The target was large ribosomal subunit protein uL24.

Target sequence: MLRNKPQPARHWLDLAPGDPVVVIAGKDKGKTGEVLRTIPEKHKIVVKGVNILKRHTKAGRSRGGVSVAQGGVVDFEAPLDYSNVMLVCPSCSRPTRTKHIILESGARALVCRHCDEPYERVRKTEAQ

Starting antibody Fv, with heavy (HC) and light (LC) chains each numbered sequentially: VH: QVQLQESGPGLVKPSETLSLTCTVSGFSVGDDDLHWVRQAPGKGLEWLGVIDVIGITDYNTPFTSRLTISVDTSKNQFSLKLSSVTAADTAVYYCARENRVGLDHWGQGTLVTVSS VL: EIVLTQSPDFQSVTPKEKVTITCRASQSVLKSLHWYQQKPDQSPKLLIKHVSTLASGIPSRFSGSGSGTDFTLTINSLEAEDAATYYCQQLLSFPFTFGQGTKLEIK

The two are predicted to dock like this:
Amino acid sequence: MLRNKPQPARHWLDLAPGDPVVVIAGKDKGKTGEVLRTIPEKHKIVVKGVNILKRHTKAGRSRGGVSVAQGGVVDFEAPLDYSNVMLVCPSCSRPTRTKHIILESGARALVCRHCDEPYERVRKTEAQ
Amino acid sequence: QVQLQESGPGLVKPSETLSLTCTVSGFSVGDDDLHWVRQAPGKGLEWLGVIDVIGITDYNTPFTSRLTISVDTSKNQFSLKLSSVTAADTAVYYCARENRVGLDHWGQGTLVTVSS
Amino acid sequence: EIVLTQSPDFQSVTPKEKVTITCRASQSVLKSLHWYQQKPDQSPKLLIKHVSTLASGIPSRFSGSGSGTDFTLTINSLEAEDAATYYCQQLLSFPFTFGQGTKLEIK
Repeated sequence: MLRNKPQPARHWLDLAPGDPVVVIAGKDKGKTGEVLRTIPEKHKIVVKGVNILKRHTKAGRSRGGVSVAQGGVVDFEAPLDYSNVMLVCPSCSRPTRTKHIILESGARALVCRHCDEPYERVRKTEAQ
Repeated sequence: QVQLQESGPGLVKPSETLSLTCTVSGFSVGDDDLHWVRQAPGKGLEWLGVIDVIGITDYNTPFTSRLTISVDTSKNQFSLKLSSVTAADTAVYYCARENRVGLDHWGQGTLVTVSS
Repeated sequence: EIVLTQSPDFQSVTPKEKVTITCRASQSVLKSLHWYQQKPDQSPKLLIKHVSTLASGIPSRFSGSGSGTDFTLTINSLEAEDAATYYCQQLLSFPFTFGQGTKLEIK
């Protein structure tokens, strides 16, 4: 029954925070955004500005005398299925299914199937 | 030398299925994304759909229930079937290849008339 | 669906003059914007890809610019053989779409 076990070669290896994507299916079809985070165990992804839902928060008074958070409606990006997005090649802006190559250094790189430009994944350099 | 050529009946009756084949040479149908585009007489270009290198299709919204694009690698061909046609489907139909970026090679086009 | 709106729909032009055609997208297409030329009774021909890169065999009098939602095709010195209809196309978001076309005629 556990057909949902993570697999080493699953598609979540091809998408990472910072990747530009376009939604190809579902209610947000056509929207573009940057991957905020991935949830590989659920085959889900969170994309900035996509799948925005509303959450009601209660106004509350902190018990420590800290200022009261104002209640209301807040927006958040809800997870969506990996299958609903495609990587947008930063070089040619075409939604693409990438292929993997091994560089002379031994490192893995993604290559756009349309323009053959390597996609250098800048893993969280802005966060580091 | 890359070439694409559309073939099929030029006249189709209403409510029947329009069936076209694009025969390609100079490349293999599995190497590039392959598109169908049509143009009604005196009108602009209308994108119909695409089939990618792994066989996944996407169709323009008005055609999702009527259109099928498929590939026959053994004949180096890809095809279009459009069911339940009406006079509004009268157009010149083009097949086109997308290599690297954009639709870089087009067939000559074939006029299909939907008439009783 | 991303709508591409070209301007003008039609223009009658004199040879040797500069011609500018615009394409405006209803939402950003990034740089996934391509231009096609279609002469009377012919198939479309890829003219400019990826906003500004000339397709193979296209004369340097053609150029393209823009990004996001606003794009321009320019013909620096119009030649008689440039009389045609010009289309922009986006290849970012399904369904892919064409602009409505801009017809150029020679005066």

All structures and outcomes here were computed from predicted interfaces, not measured.

## Trial 1: LC F96K

The change LC F96K made the predicted hold on the target far looser than that of the starting design, which remained the template (the best design so far). In CDR-L3, F96 had rested against target R94, whereas the variant could not be placed reliably. Lysine probably both removed a flat packing surface and brought like charges together.

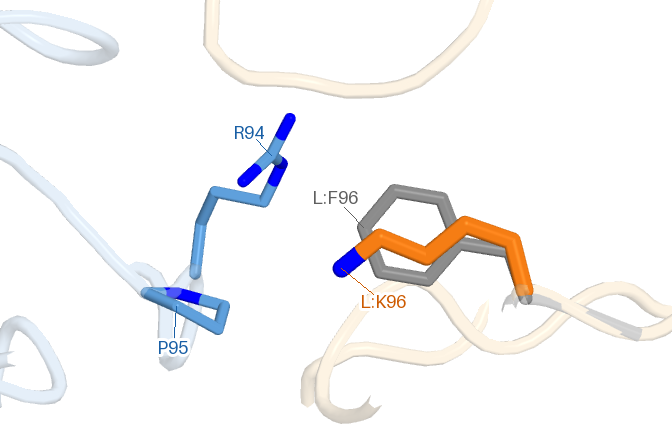
LC F96K overlaid on the template's pose near target R94 and P95, with the old side chain gray, the new one orange and target residues blue. Dashes in these pictures mark polar contacts in a single prediction; some don't hold up in repeat predictions, and the text doesn't count them.

## Trial 2: LC L92I

The modelled interaction suffered badly with LC L92I. This CDR-L3 leucine had nestled against target T32, V88 and P95, and isoleucine gave no dependable pose. Both are hydrophobic, so shape was the likely problem: isoleucine branches closer to the backbone.

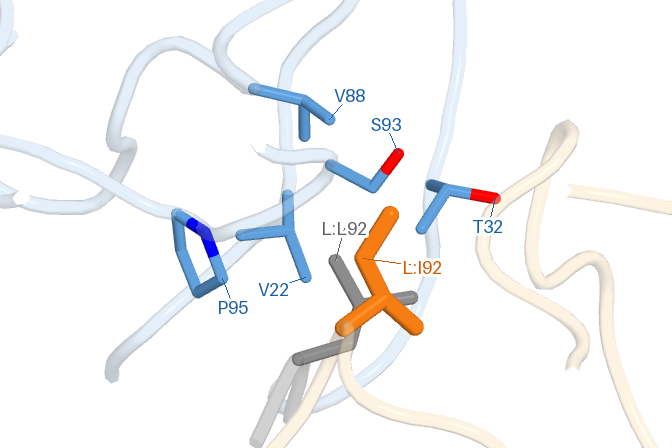
LC L92I with target V22, T32, V88, S93 and P95.

## Trial 3: HC D33R

Predicted binding dropped sharply given HC D33R. The CDR-H1 aspartate had formed a salt bridge with target R94, while the variant's placement was uncertain. Reversing the charge presumably turned attraction into repulsion.

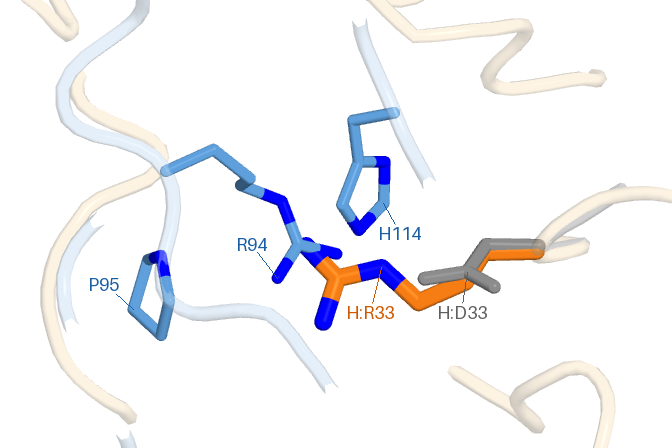
HC D33R overlaid on the template's pose, with target R94, P95 and H114.

## Trial 4: LC H50F

When the binder carried LC H50F, its expected affinity fell steeply. H50 in CDR-L2 had hydrogen-bonded to the backbone of target S91 and leaned on target C92. No convincing complex emerged with phenylalanine, whose larger, nonpolar ring may have suited this serine-containing loop poorly.

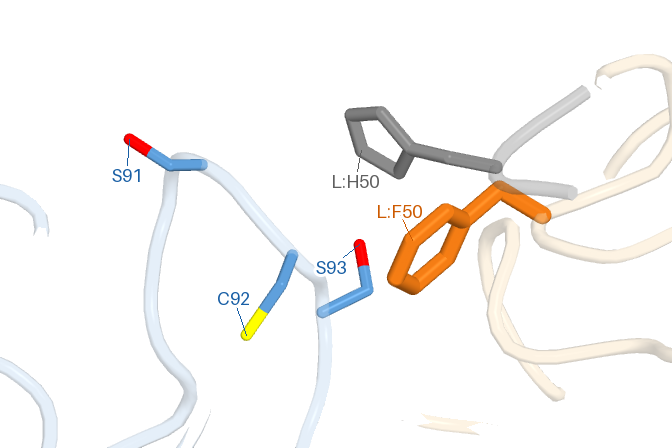
LC H50F with target S91, C92 and S93.

## Trial 5: LC L30F

The effect of LC L30F was a much looser predicted hold. L30 in CDR-L1 had only grazed target V88 and S93, yet the variant had no trustworthy pose. Such light contacts did not explain the loss, though the ring may have lacked room.

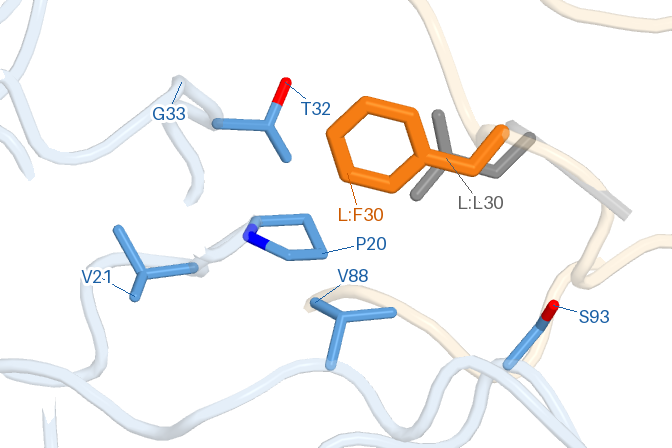
LC L30F with nearby target residues, including T32, V88 and S93.

## Trial 6: LC K31L

The computed interaction between the target and the LC K31L variant suffered. K31 in CDR-L1 had hydrogen-bonded to target S93 through its own backbone, and the variant could not be positioned with confidence. Leucine has the same backbone groups, so that bond alone did not account for the result.

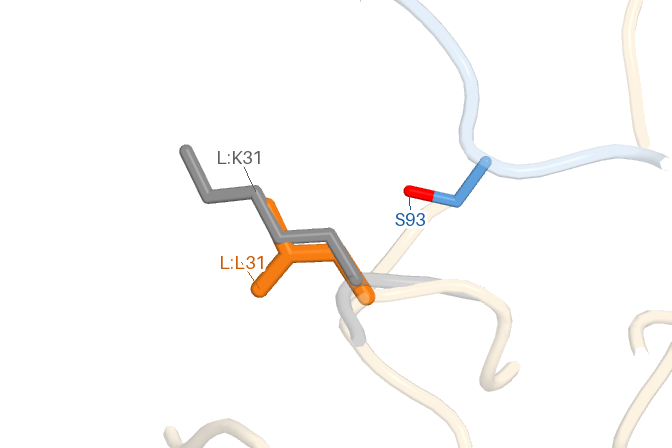
LC K31L beside target S93.

## Trial 7: HC D33N

With HC D33N, modelled binding dropped a long way. Aspartate had paired with target R94, but asparagine yielded no reliable arrangement. Because the amide keeps nearly the same size and shape, this pointed to the negative charge as the important feature.

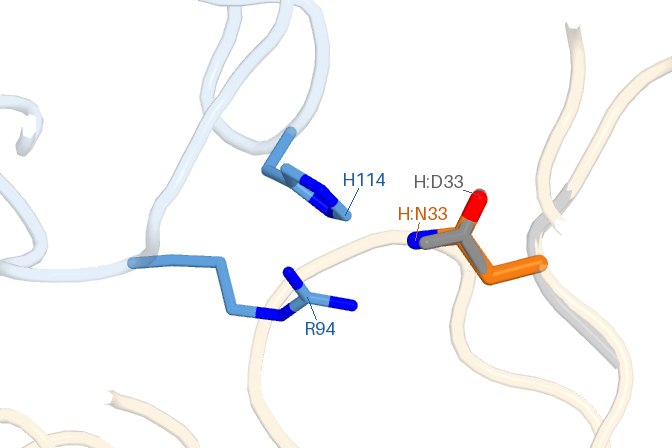
HC D33N overlaid on the template's pose, with target R94 and H114.

## Trial 8: HC I54D

Once the binder carried HC I54D, its predicted affinity rose, and this variant became the template. The CDR-H2 residue only brushed target R97 before and after, while elsewhere LC H50 gained a hydrogen bond to target S93. An acid plausibly suited the basic surroundings better than isoleucine, although D54 showed no salt bridge in this model.

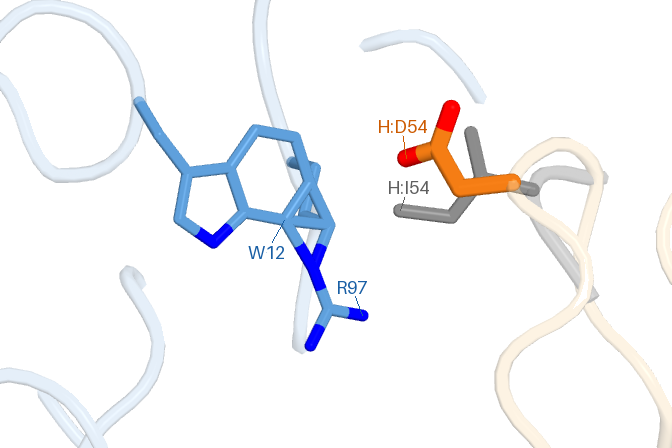
HC I54D with target W12 and R97.

## Trial 9: HC E98H

The change HC E98H greatly loosened the computed hold relative to the new template. E98 in CDR-H3 had formed a salt bridge with target R94, and the variant's pose was doubtful. Histidine, mostly neutral, probably could not replace that charge pairing.

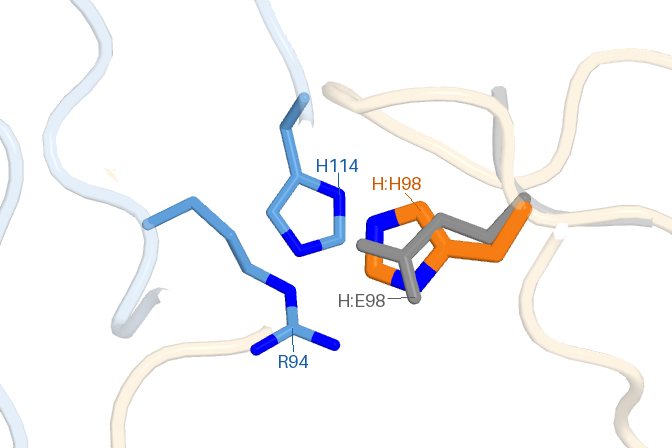
HC E98H overlaid on the template's pose, with target R94 and H114.

## Trial 10: HC V53W

The predicted interaction was essentially unaffected by HC V53W, so the template kept valine. That CDR-H2 residue had lain against target R113. Tryptophan retained the contact and reached target H114, and HC D58 gained a salt bridge with target R10. The added contacts brought no clear net benefit.

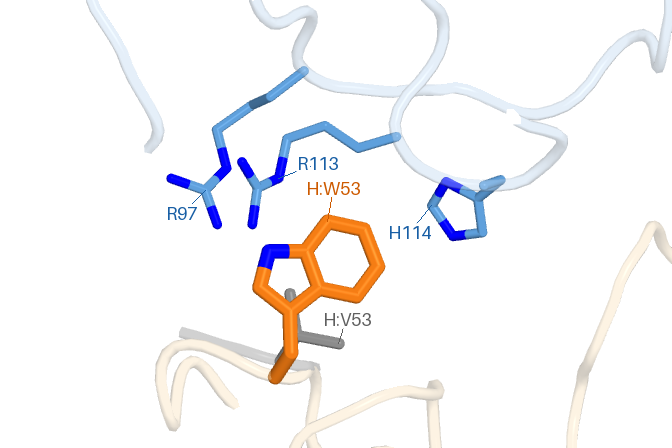
HC V53W with target R97, R113 and H114, the old binder overlaid on the new pose.

## Trial 11: HC N99Y

Given HC N99Y, computed binding rose, and the change joined HC I54D in the template. N99 in CDR-H3 had made only glancing contact with target H114, and tyrosine had no consistent target partner. The contacts left this gain unexplained, though an effect on loop shape was possible.

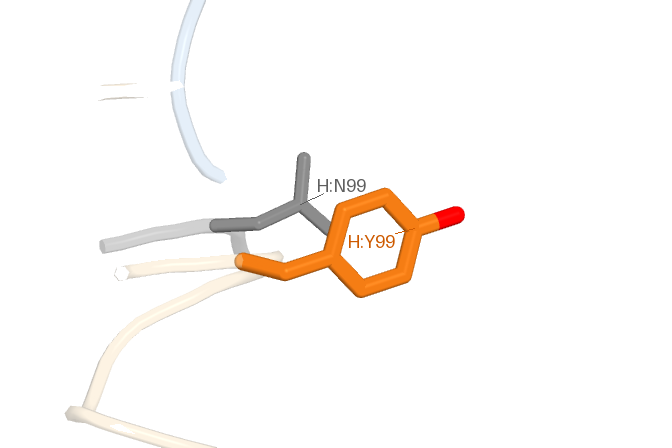
HC N99Y, with no target residue close enough to draw.

## Trial 12: LC K31L

When the updated template carried LC K31L, its expected affinity fell. Lysine and leucine both just skimmed target S93. The loss came even though LC H50 gained a hydrogen bond to the backbone of target S91 and LC F94 settled against target I24. Again the contacts gave no explanation, but the position may have preferred a polar or charged residue.

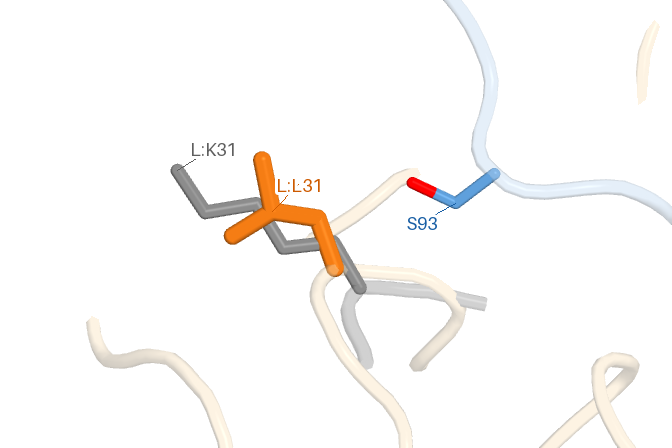
LC K31L next to target S93.

## Trial 13: HC D33W

HC D33W left the modelled hold far looser. In this template, D33 had formed salt bridges with target R94 and R113. Tryptophan instead lay against target R94 and H114 and hydrogen-bonded to the latter, which HC E98 and R100 also newly engaged. Meanwhile, HC R100 lost its packing with target D116, and LC H50 its bond to the backbone of target C92. As with arginine and asparagine, the missing negative charge was the likeliest cause.

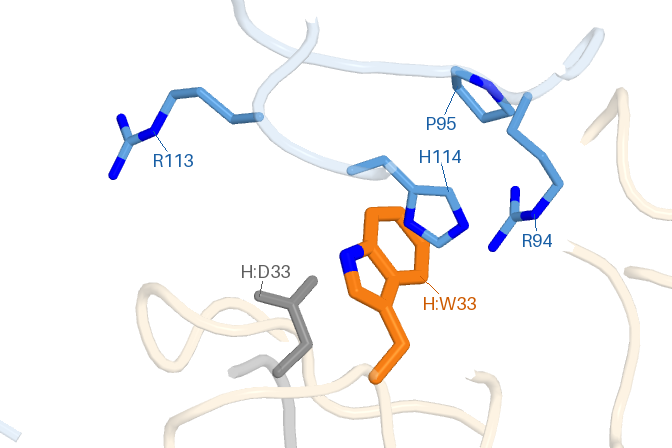
HC D33W with target R94, P95, R113 and H114.

## Trial 14: LC S32T

The predicted interaction suffered heavily with LC S32T. This CDR-L1 serine had sat against target S93 and hydrogen-bonded to its backbone, whereas threonine produced no credible pose. The hydroxyl remained, so the extra methyl may have crowded the site or turned that hydroxyl away.

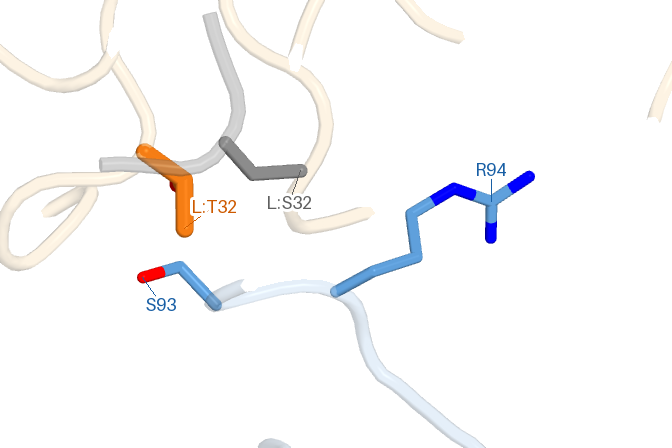
LC S32T with target S93 and R94.

## Trial 15: LC H50T

Modelled binding stayed about level given LC H50T, and the template kept histidine. Threonine still touched target C92 but lacked histidine's hydrogen bonds to that residue's backbone and to target S93. HC R100 traded its bond to target C115 and packing with target D116 for a bond to target H114, and LC S32 lost its bond to target S93. In return, HC D58 paired with target K29, and LC L30 met target S93. Set beside phenylalanine, this suggested that a small polar residue was easier to accommodate.

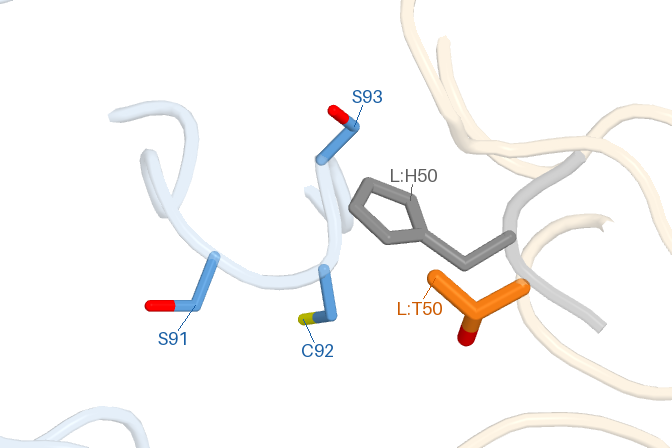
LC H50T with target S91, C92 and S93.

## Trial 16: LC F94S

With the binder carrying LC F94S, its predicted affinity rose, and the change was kept. F94 in CDR-L3 had hydrogen-bonded to target K29 through its own backbone. Serine preserved that bond and added one from its side chain, while LC L30 gained packing against target V88. A hydroxyl probably made a better partner for the lysine than the ring had.

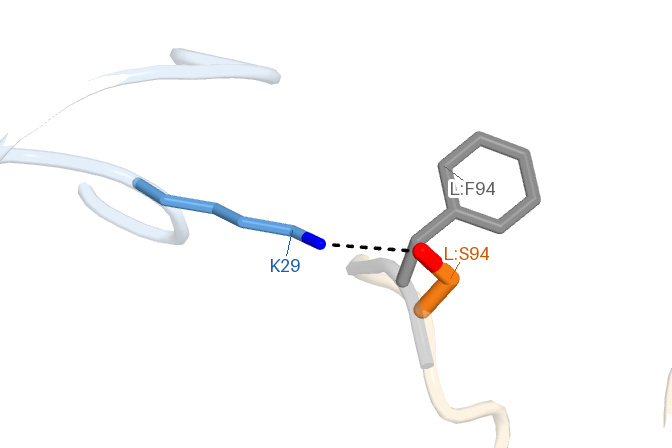
LC F94S beside target K29.

## The final design

The best design overall was HC I54D + HC N99Y + LC F94S. Its predicted binding ranked far above the start's, with moderate confidence in the modelled interface.

Final sequence: VH: QVQLQESGPGLVKPSETLSLTCTVSGFSVGDDDLHWVRQAPGKGLEWLGVIDVDGITDYNTPFTSRLTISVDTSKNQFSLKLSSVTAADTAVYYCAREYRVGLDHWGQGTLVTVSS VL: EIVLTQSPDFQSVTPKEKVTITCRASQSVLKSLHWYQQKPDQSPKLLIKHVSTLASGIPSRFSGSGSGTDFTLTINSLEAEDAATYYCQQLLSSPFTFGQGTKLEIK

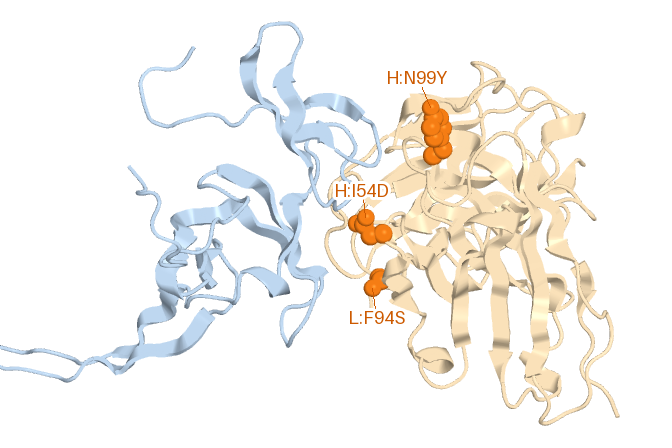
The final complex, target pale blue and binder pale orange, with HC I54D + HC N99Y + LC F94S as orange spheres.

## What the predictions favored

The predictions favored acids facing the target's arginines: HC D33 and E98 at target R94, and HC D54, which paired with target R113 in the final model. HC R100 supplied the opposite charge for target D116. They also favored well-fitted hydrophobic residues, with LC F96 against target R94 and leucines at LC 30 and 92 against target T32 and V88.

Compact polar residues suited the target's loop contacts: serine at LC 32 and histidine or threonine at LC 50 along target S91 to S93, and serine at LC 94 for target K29. HC Y99 and LC K31 were preferred for unclear reasons, while HC 53 tolerated a larger residue.

The changes to avoid, by these predictions, were removing the charge at HC 33 or 98, placing a positive residue near target R94, putting phenylalanine at LC 30 or 50, and adding a branch close to the backbone at LC 32 or 92.